Scientist: The target is a LuxR family transcriptional regulator from Mycolicibacterium sp. P9-64, possibly just one domain of it: MSAMPVRHVPERESATTHHDALDEAITNAFTAVEPLIRIVARWPHVVAPAYVVVVDRPGHPLRDLVISDLPRDRWPAPFDELARGKAALTARTGMPSRRVLQDRLDLLEPGDPCWFGSVIDTAHGLVVAASGGPEDVDEMISRAVLDLIRIPAVLRAREEALRRGPHKLTFQLP

The starting design is a 64-residue minibinder: MTRRERRRAERLARRLERVLERPGERLSVSRRDFSNLRQVFPEMYRVGVRQVGDRVVLAHVDDA

Predicted structure:
Amino acid sequence: MSAMPVRHVPERESATTHHDALDEAITNAFTAVEPLIRIVARWPHVVAPAYVVVVDRPGHPLRDLVISDLPRDRWPAPFDELARGKAALTARTGMPSRRVLQDRLDLLEPGDPCWFGSVIDTAHGLVVAASGGPEDVDEMISRAVLDLIRIPAVLRAREEALRRGPHKLTFQLP
Amino acid sequence: MTRRERRRAERLARRLERVLERPGERLSVSRRDFSNLRQVFPEMYRVGVRQVGDRVVLAHVDDA
């Protein structure tokens, strides 16, 4: 028997139920990643804080996470605005900020942040961005959060596929 | 980044500081220089960035 919950899906789930499931996934992702971010913040020359945002594809803010030993007025840059700007750039372009900066500088607009740190799952319409550390670490944090959020949705989709097929799908190696 | 590339990026960063202080000033750099500059210039959020051909043109975000 699978370790994940056995789910008998009602014919239609309410929009509220889907929103609650996403919100729970974000909360669990933030809980899981927070101790890792605190380890990164102890590394010499890394400036806390870490600011993480989750937005949907149109750019609507869903959640944020702040990890900082400094009060906001002691931050050396506006990390909340930068994280939101990275998320907006990725939501607008449909690609990680790394890809824009490496391959598509023509898509930059005045005021866009010029750092890595935002990633996207186009299949589920979610964007995660982070600021506060080195740009490649910010991107790694964003990727970790996004992947953690995706796990329940991926498992649900696989469970649904198993129920629907007239021929049972095999997971054997090709 | 090599030591040489870092020294060059730091020289460009000092020029960029002056661009941010002088209305209408611009700095044109290669794509490689722009990539390296982002690693040494923490106030890039104040910089407007436009691609013009194979060059990257940098100015104060209000002037971009």

What does the site look like?

Colleague: It is largely nonpolar. The binder's second helix sets Arg31 and Phe34 against target Leu105, while its Arg38 reaches target Cys114, Trp115 and the acidic Glu135. Binder loop residues Met44 and Tyr45 meet target Trp115, strand residues Val49 and Gln51 meet target Leu108 and Leu105 respectively, and Val61 and Ala64 in the tail rest on target Pro110. These structures and all the binding effects, however believable, are computed rather than measured.

Scientist: The first step mutates the binder with Tyr45Trp+Val61Met. What happens?

Colleague: Predicted affinity rises, and this becomes the current lead. Tryptophan keeps the tyrosine's contacts with target Pro78, Leu82 and Trp115, and its larger ring also reaches Ala77. Met61 only grazes target Pro110, where valine packed, and binder Arg38 loses its backbone hydrogen bond to target Trp115. The broader ring is the likelier source of the gain, but neither mutation is tested alone.

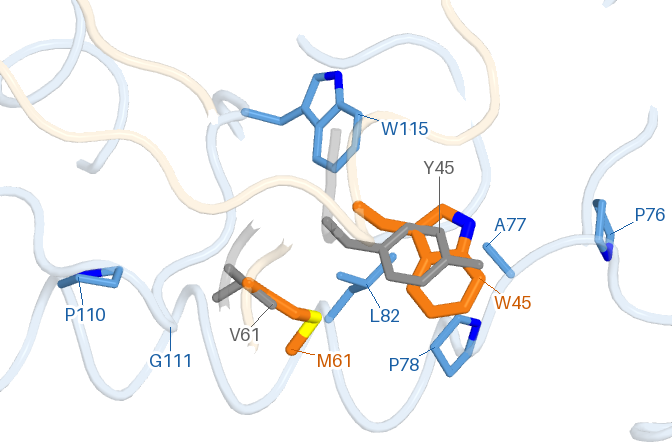
Tyr45Trp+Val61Met near target Ala77, Pro78, Leu82, Pro110 and Trp115, with old side chains gray, new ones orange and target residues blue. Throughout, dashed lines are the polar contacts of just the one model drawn; a bond that most other predictions lack is treated as absent in the text.

Scientist: What about Phe34Tyr+Ala64Pro?

Colleague: The pair is predicted to be very harmful. In the lead, Phe34 lies against target Leu105 and Cys114, and Ala64 against Pro110, but the variant has no reliable placement on the target. A hydroxyl may be unwelcome on that nonpolar patch, or proline may constrain the tail badly. This step cannot separate the two.

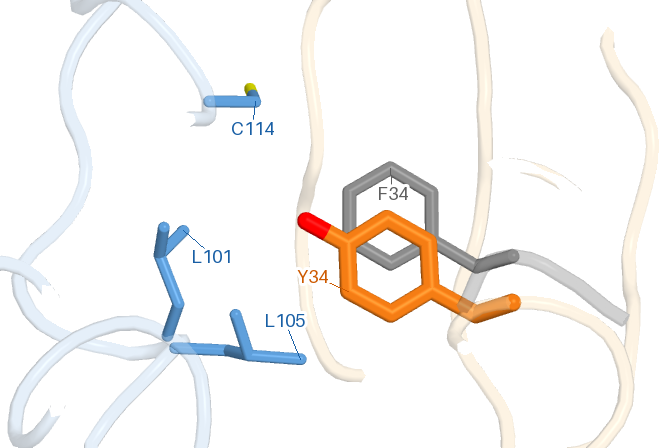
Phe34Tyr beside target Leu101, Leu105 and Cys114.

Scientist: How does Val56Phe, in the third strand, fare?

Colleague: It is far inferior by the score. Valine only brushes target Leu105, and with phenylalanine the complex cannot be modelled with confidence. So slight a contact doesn't explain the loss, though the bulky ring might crowd the binder's own fold.

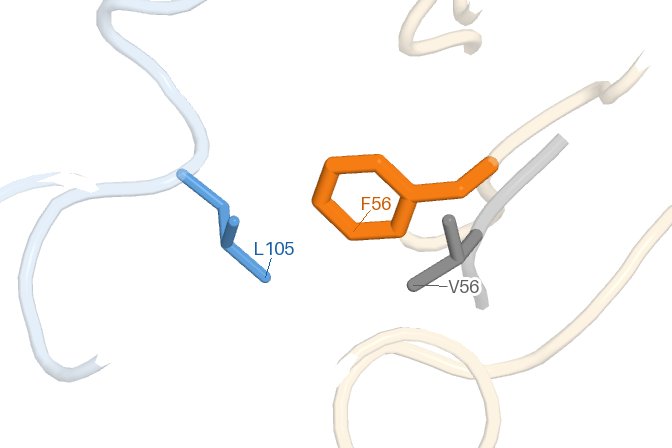
Val56Phe next to target Leu105.

Scientist: And Arg38Tyr, in the second helix?

Colleague: Predicted affinity falls sharply. Arginine lies along target Cys114, hydrogen-bonds to its backbone and forms a salt bridge with Glu135. The tyrosine variant yields no dependable pose, presumably because a stiff, neutral ring cannot replace a long, positively charged side chain there.

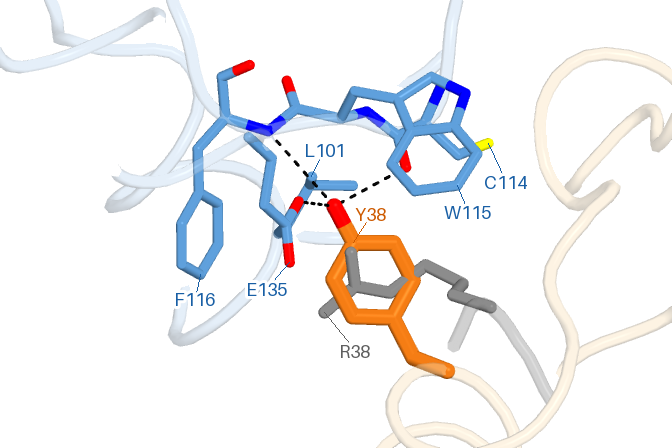
Arg38Tyr among target Cys114, Trp115, Phe116 and Glu135.

Scientist: What does Ala64Leu do at the binder's C-terminus?

Colleague: It is predicted to boost binding and joins the current lead. Like alanine, leucine rests on target Pro110, and binder Arg50 now packs there too. A larger nonpolar side chain probably covers more of the proline ring.

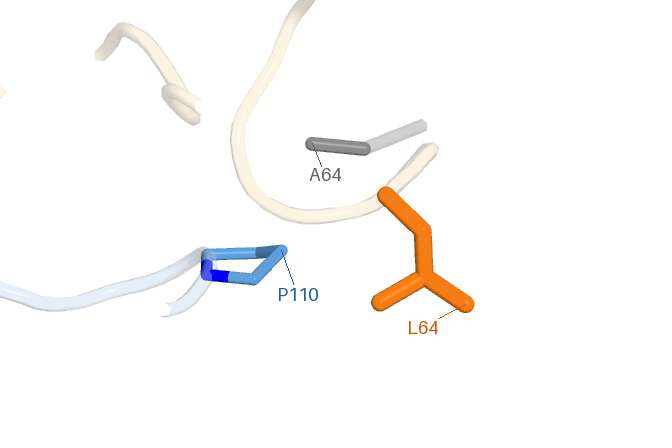
Ala64Leu beside target Pro110.

Scientist: From that lead, what comes of Trp45Val+Leu64Pro?

Colleague: It is predicted to diminish binding greatly. Trp45 spans target Ala77, Pro78, Leu82 and Trp115, and Leu64 covers Pro110; with both replaced, no trustworthy arrangement emerges. Each mutation shrinks a nonpolar side chain, so either could be responsible. Pro64 has now appeared in two large losses, but always with a partner.

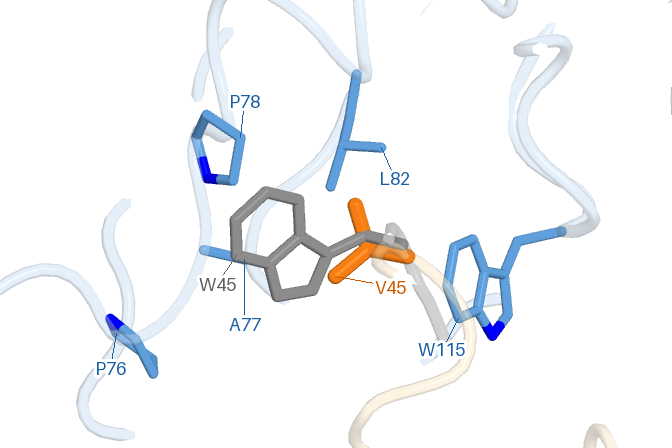
Trp45Val near target Ala77, Pro78, Leu82 and Trp115.

Scientist: What is the effect of Gln51Ala, in the second strand?

Colleague: It is predicted to be harmless, but brings no gain, so the lead keeps glutamine. Both residues touch target Leu105, which suggests that the part nearest the backbone supplies the useful contact and the amide adds little.

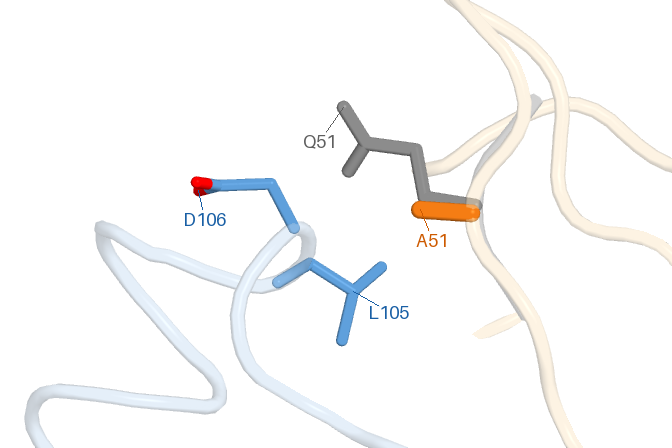
Gln51Ala alongside target Leu105 and Asp106.

Scientist: And Asn36His, in the second helix?

Colleague: Predicted affinity is about unchanged, and Asn36 stays. Neither asparagine nor histidine makes a lasting contact with the target, so this position appears to lie outside the interface.

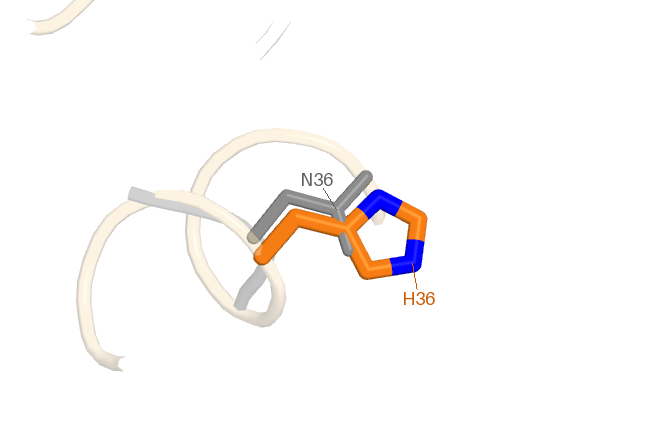
Asn36His, with no target residue near enough to be drawn.

Scientist: The next step is Gln39Leu+Leu64Phe. How does it compare?

Colleague: It is far superior by the score, and both mutations enter the current lead. In the second helix, Gln39 hydrogen-bonds to target Glu135, which leucine hardly touches. Phe64 takes over leucine's contact with target Pro110. Aromatic rings often stack well on proline, which could explain the gain, but the credit cannot be divided. The pair comes out ahead despite giving up a hydrogen bond.

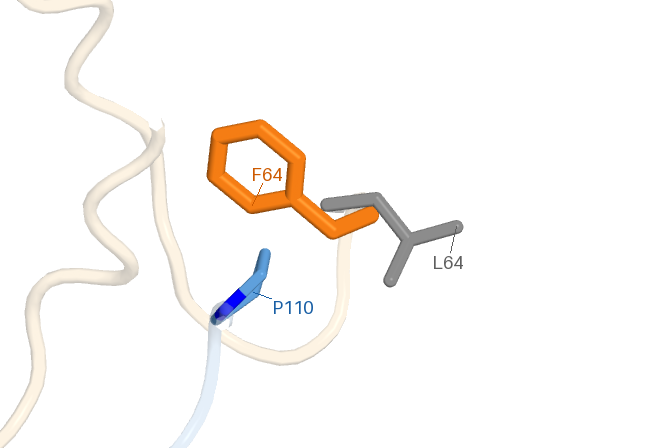
Leu64Phe beside target Pro110.

Scientist: What follows from Arg38Gln+Leu39Ile?

Colleague: The modelled interface deteriorates severely. In this lead, Arg38 has its backbone hydrogen bond to target Trp115 again, along with its links to Cys114 and Glu135, while Leu39 merely skims Glu135. The variant cannot be placed reliably. Losing the positive charge is a likely cause, although the beta-branched isoleucine may also suit the helix less well.

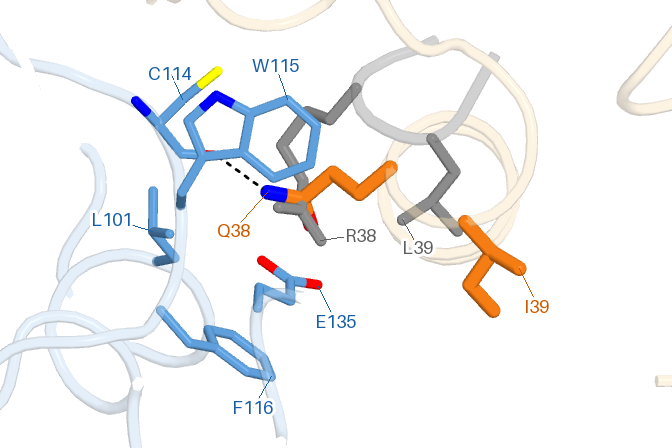
Arg38Gln+Leu39Ile near target Cys114, Trp115 and Glu135.

Scientist: What about Arg38Lys alone?

Colleague: Predicted affinity falls a long way. Lysine keeps the salt bridge to target Glu135 and the hydrogen bond to the Cys114 backbone, and it packs against Cys114 and Trp115, but the backbone hydrogen bond to Trp115 is gone. Elsewhere, binder Val49 gains target Cys114 and binder Gln51 loses target Asp106. These shifts seem small for such a loss, especially as an earlier lead also lacked the Trp115 bond. I infer that arginine's flat guanidinium group and longer reach matter beyond its charge.

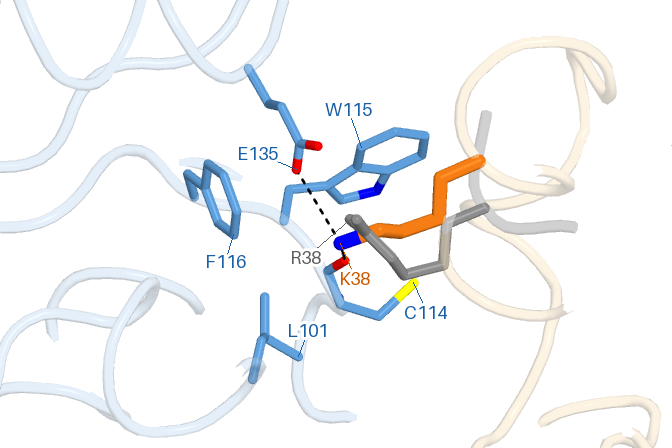
Arg38Lys among target Cys114, Trp115, Phe116 and Glu135.

Scientist: How does Val49Lys, in the second strand, turn out?

Colleague: The modelled interface improves, making this the current lead. Valine touches only target Leu108. Lysine lies along both Leu108 and Cys114 and hydrogen-bonds to the backbone of Pro110 and Asp112, while its own backbone pairs with that of Pro110. Binder Met61 also gains target Gly111, though binder Gln51 loses target Asp106. Lysine seems to suit this loop because its carbon chain covers nonpolar surface while its amine reaches backbone carbonyls.

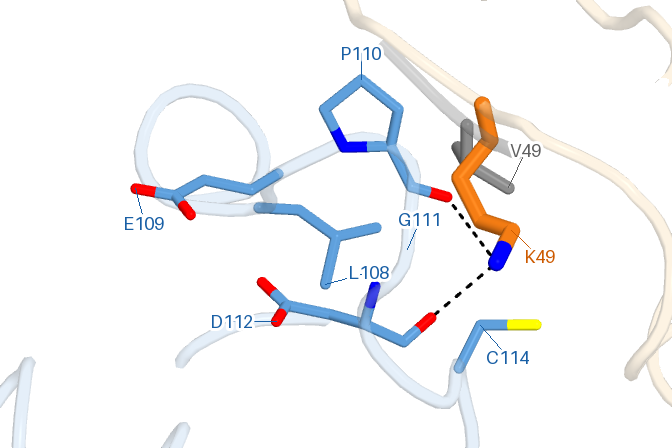
Val49Lys beside target Leu108, Pro110, Asp112 and Cys114.

Scientist: What does Trp45Leu do?

Colleague: It is predicted to be harmless, without an advantage, so tryptophan stays. Leucine keeps target Leu82 and Trp115 but trades Ala77 and Pro78 for Glu81 and Pro113. Binder Arg46 gains a salt bridge with target Glu81, binder Phe34 reaches target Leu108, and binder Lys49 packs against target Pro110 as Arg50 leaves it. The new contacts may compensate for the missing ring.

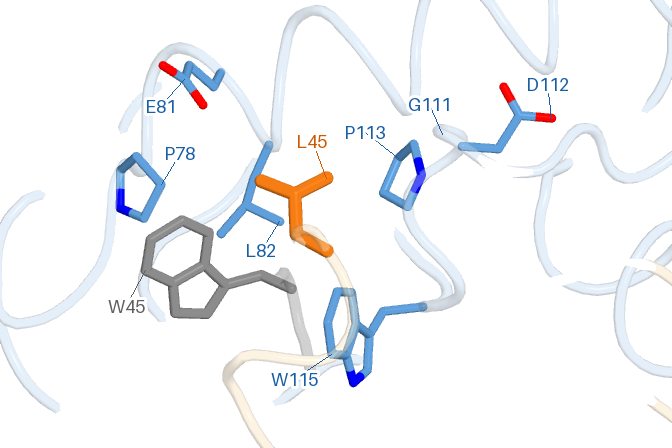
Trp45Leu near target Pro78, Glu81, Leu82, Pro113 and Trp115.

Scientist: And Phe34Ile+Met44Lys?

Colleague: Together they are predicted to be very harmful. Phe34 covers target Leu105 and Cys114, and Met44 covers Cys114 and Trp115, whereas the variant finds no convincing pose. Isoleucine removes a ring and lysine brings a charge to a nonpolar patch, so either or both may be at fault.

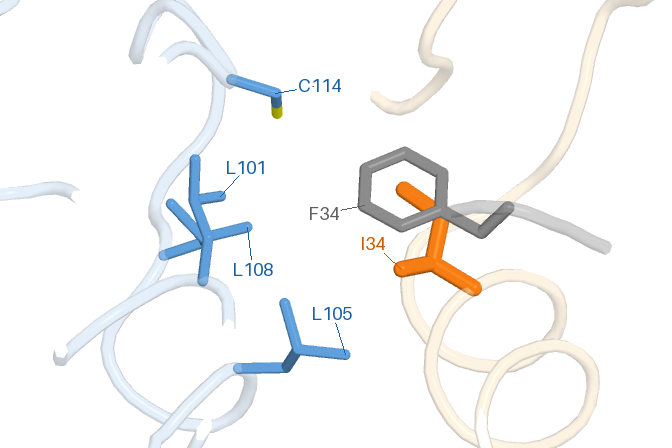
Phe34Ile beside target Leu101, Leu105, Leu108 and Cys114.

Scientist: What happens with Lys49Phe?

Colleague: It is far inferior by the score. The ring packs against target Leu108, Asp112 and Cys114, but lysine's hydrogen bonds vanish. Binder Arg50 also loses target Pro110, and binder Met61 loses target Gly111. Nonpolar bulk apparently cannot substitute for polar bonds to this loop.

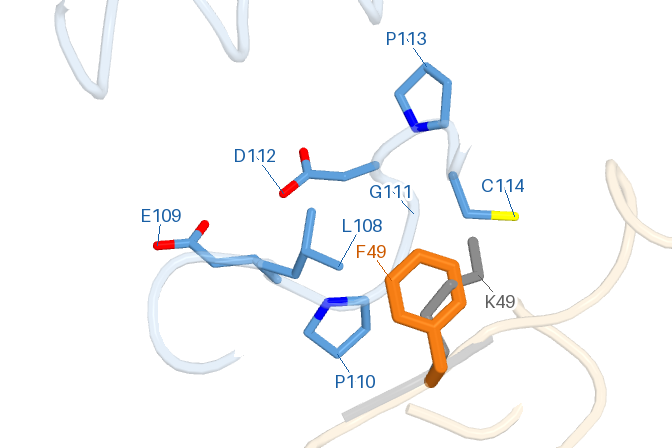
Lys49Phe near target Leu108, Pro110, Asp112 and Cys114.

Scientist: And with Lys49Gly?

Colleague: That is predicted to diminish binding substantially. Glycine makes only glancing contact with target Leu108, Glu109 and Pro110, and binder Met61 again loses target Gly111. Even the backbone-to-backbone hydrogen bond disappears, although glycine could form it. Since valine and phenylalanine lack it too, lysine's side chain may be what draws the backbones together.

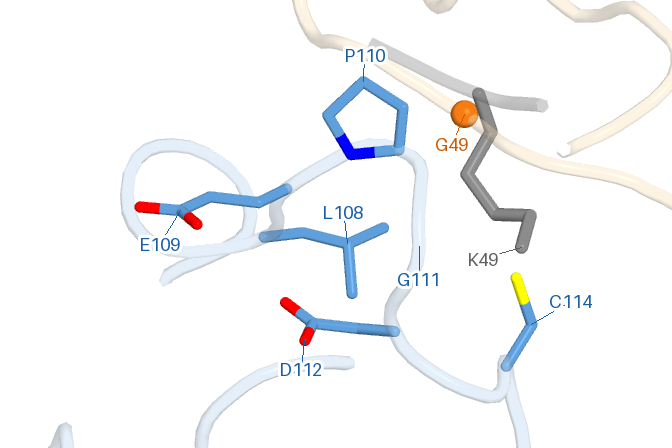
Lys49Gly alongside target Leu108, Glu109 and Pro110.

Scientist: How does Phe34Tyr+Val56Met fare?

Colleague: Predicted affinity falls, so the lead stands. Tyr34 keeps target Leu105 but exchanges Cys114 for Leu108, and Met56 settles against Leu105, which valine only brushed. Binder Gln51 gains packing and a hydrogen bond to the backbone at target Asp106, while binder Lys49 loses target Cys114 and binder Arg50 loses target Pro110. Contacts lost on the loop may outweigh those gained on the helix, though neither mutation can be blamed alone.

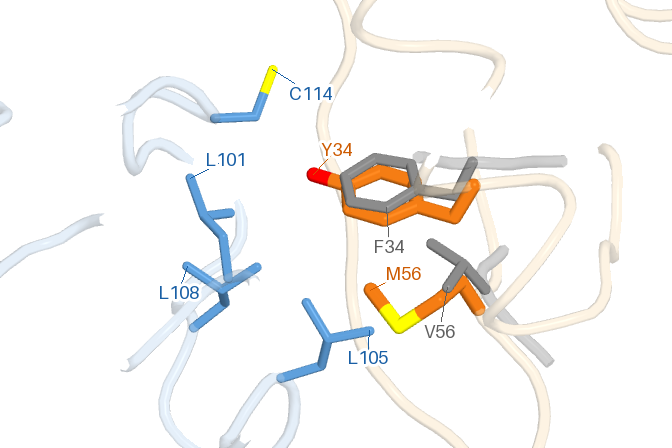
Phe34Tyr+Val56Met near target Leu101, Leu105, Leu108 and Cys114.

Scientist: Which design is best overall?

Colleague: The one carrying Gln39Leu+Tyr45Trp+Val49Lys+Val61Met+Ala64Phe. It is far superior to the start by the score, and its interface is modelled with confidence. Its sequence is: MTRRERRRAERLARRLERVLERPGERLSVSRRDFSNLRLVFPEMWRVGKRQVGDRVVLAHMDDF

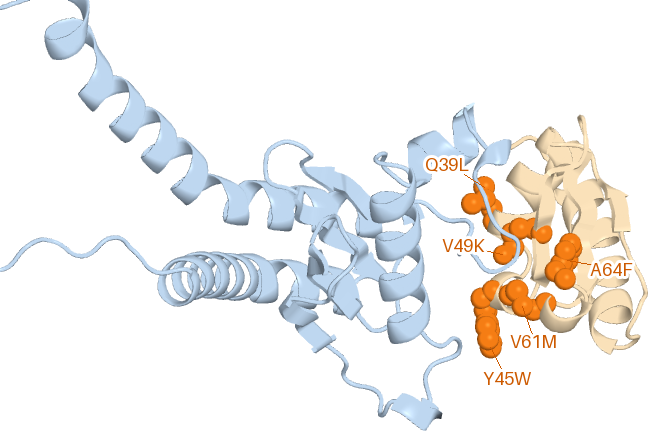
The whole final complex, with the target pale blue, the binder pale orange and side chains that differ from the start as orange spheres.

Scientist: So what does this target want from a binder?

Colleague: The predictions favor a binder that grips the target loop from Leu108 to Trp115 with hydrogen bonds to its backbone, surrounded by nonpolar packing. That means arginine at binder position 38, linking target Cys114 and Glu135, and lysine at 49, reaching the backbone of target Pro110 and Asp112. Position 45 suits a sizeable hydrophobic residue, tryptophan or leucine, against target Leu82 and Trp115. Position 64 suits a large nonpolar one on target Pro110, with phenylalanine, alongside binder Leu39, faring best. Binder Phe34 and Met44 are worth keeping over target Cys114, although that evidence comes from paired mutations. Positions 36 and 51 tolerate the replacements tried.

The predictions argue against replacing binder Arg38, even with lysine, against phenylalanine or glycine at 49, and against phenylalanine at 56. Less certainly, because each appears only in pairs, they disfavor tyrosine or isoleucine at 34, lysine at 44, valine at 45 and proline at 64.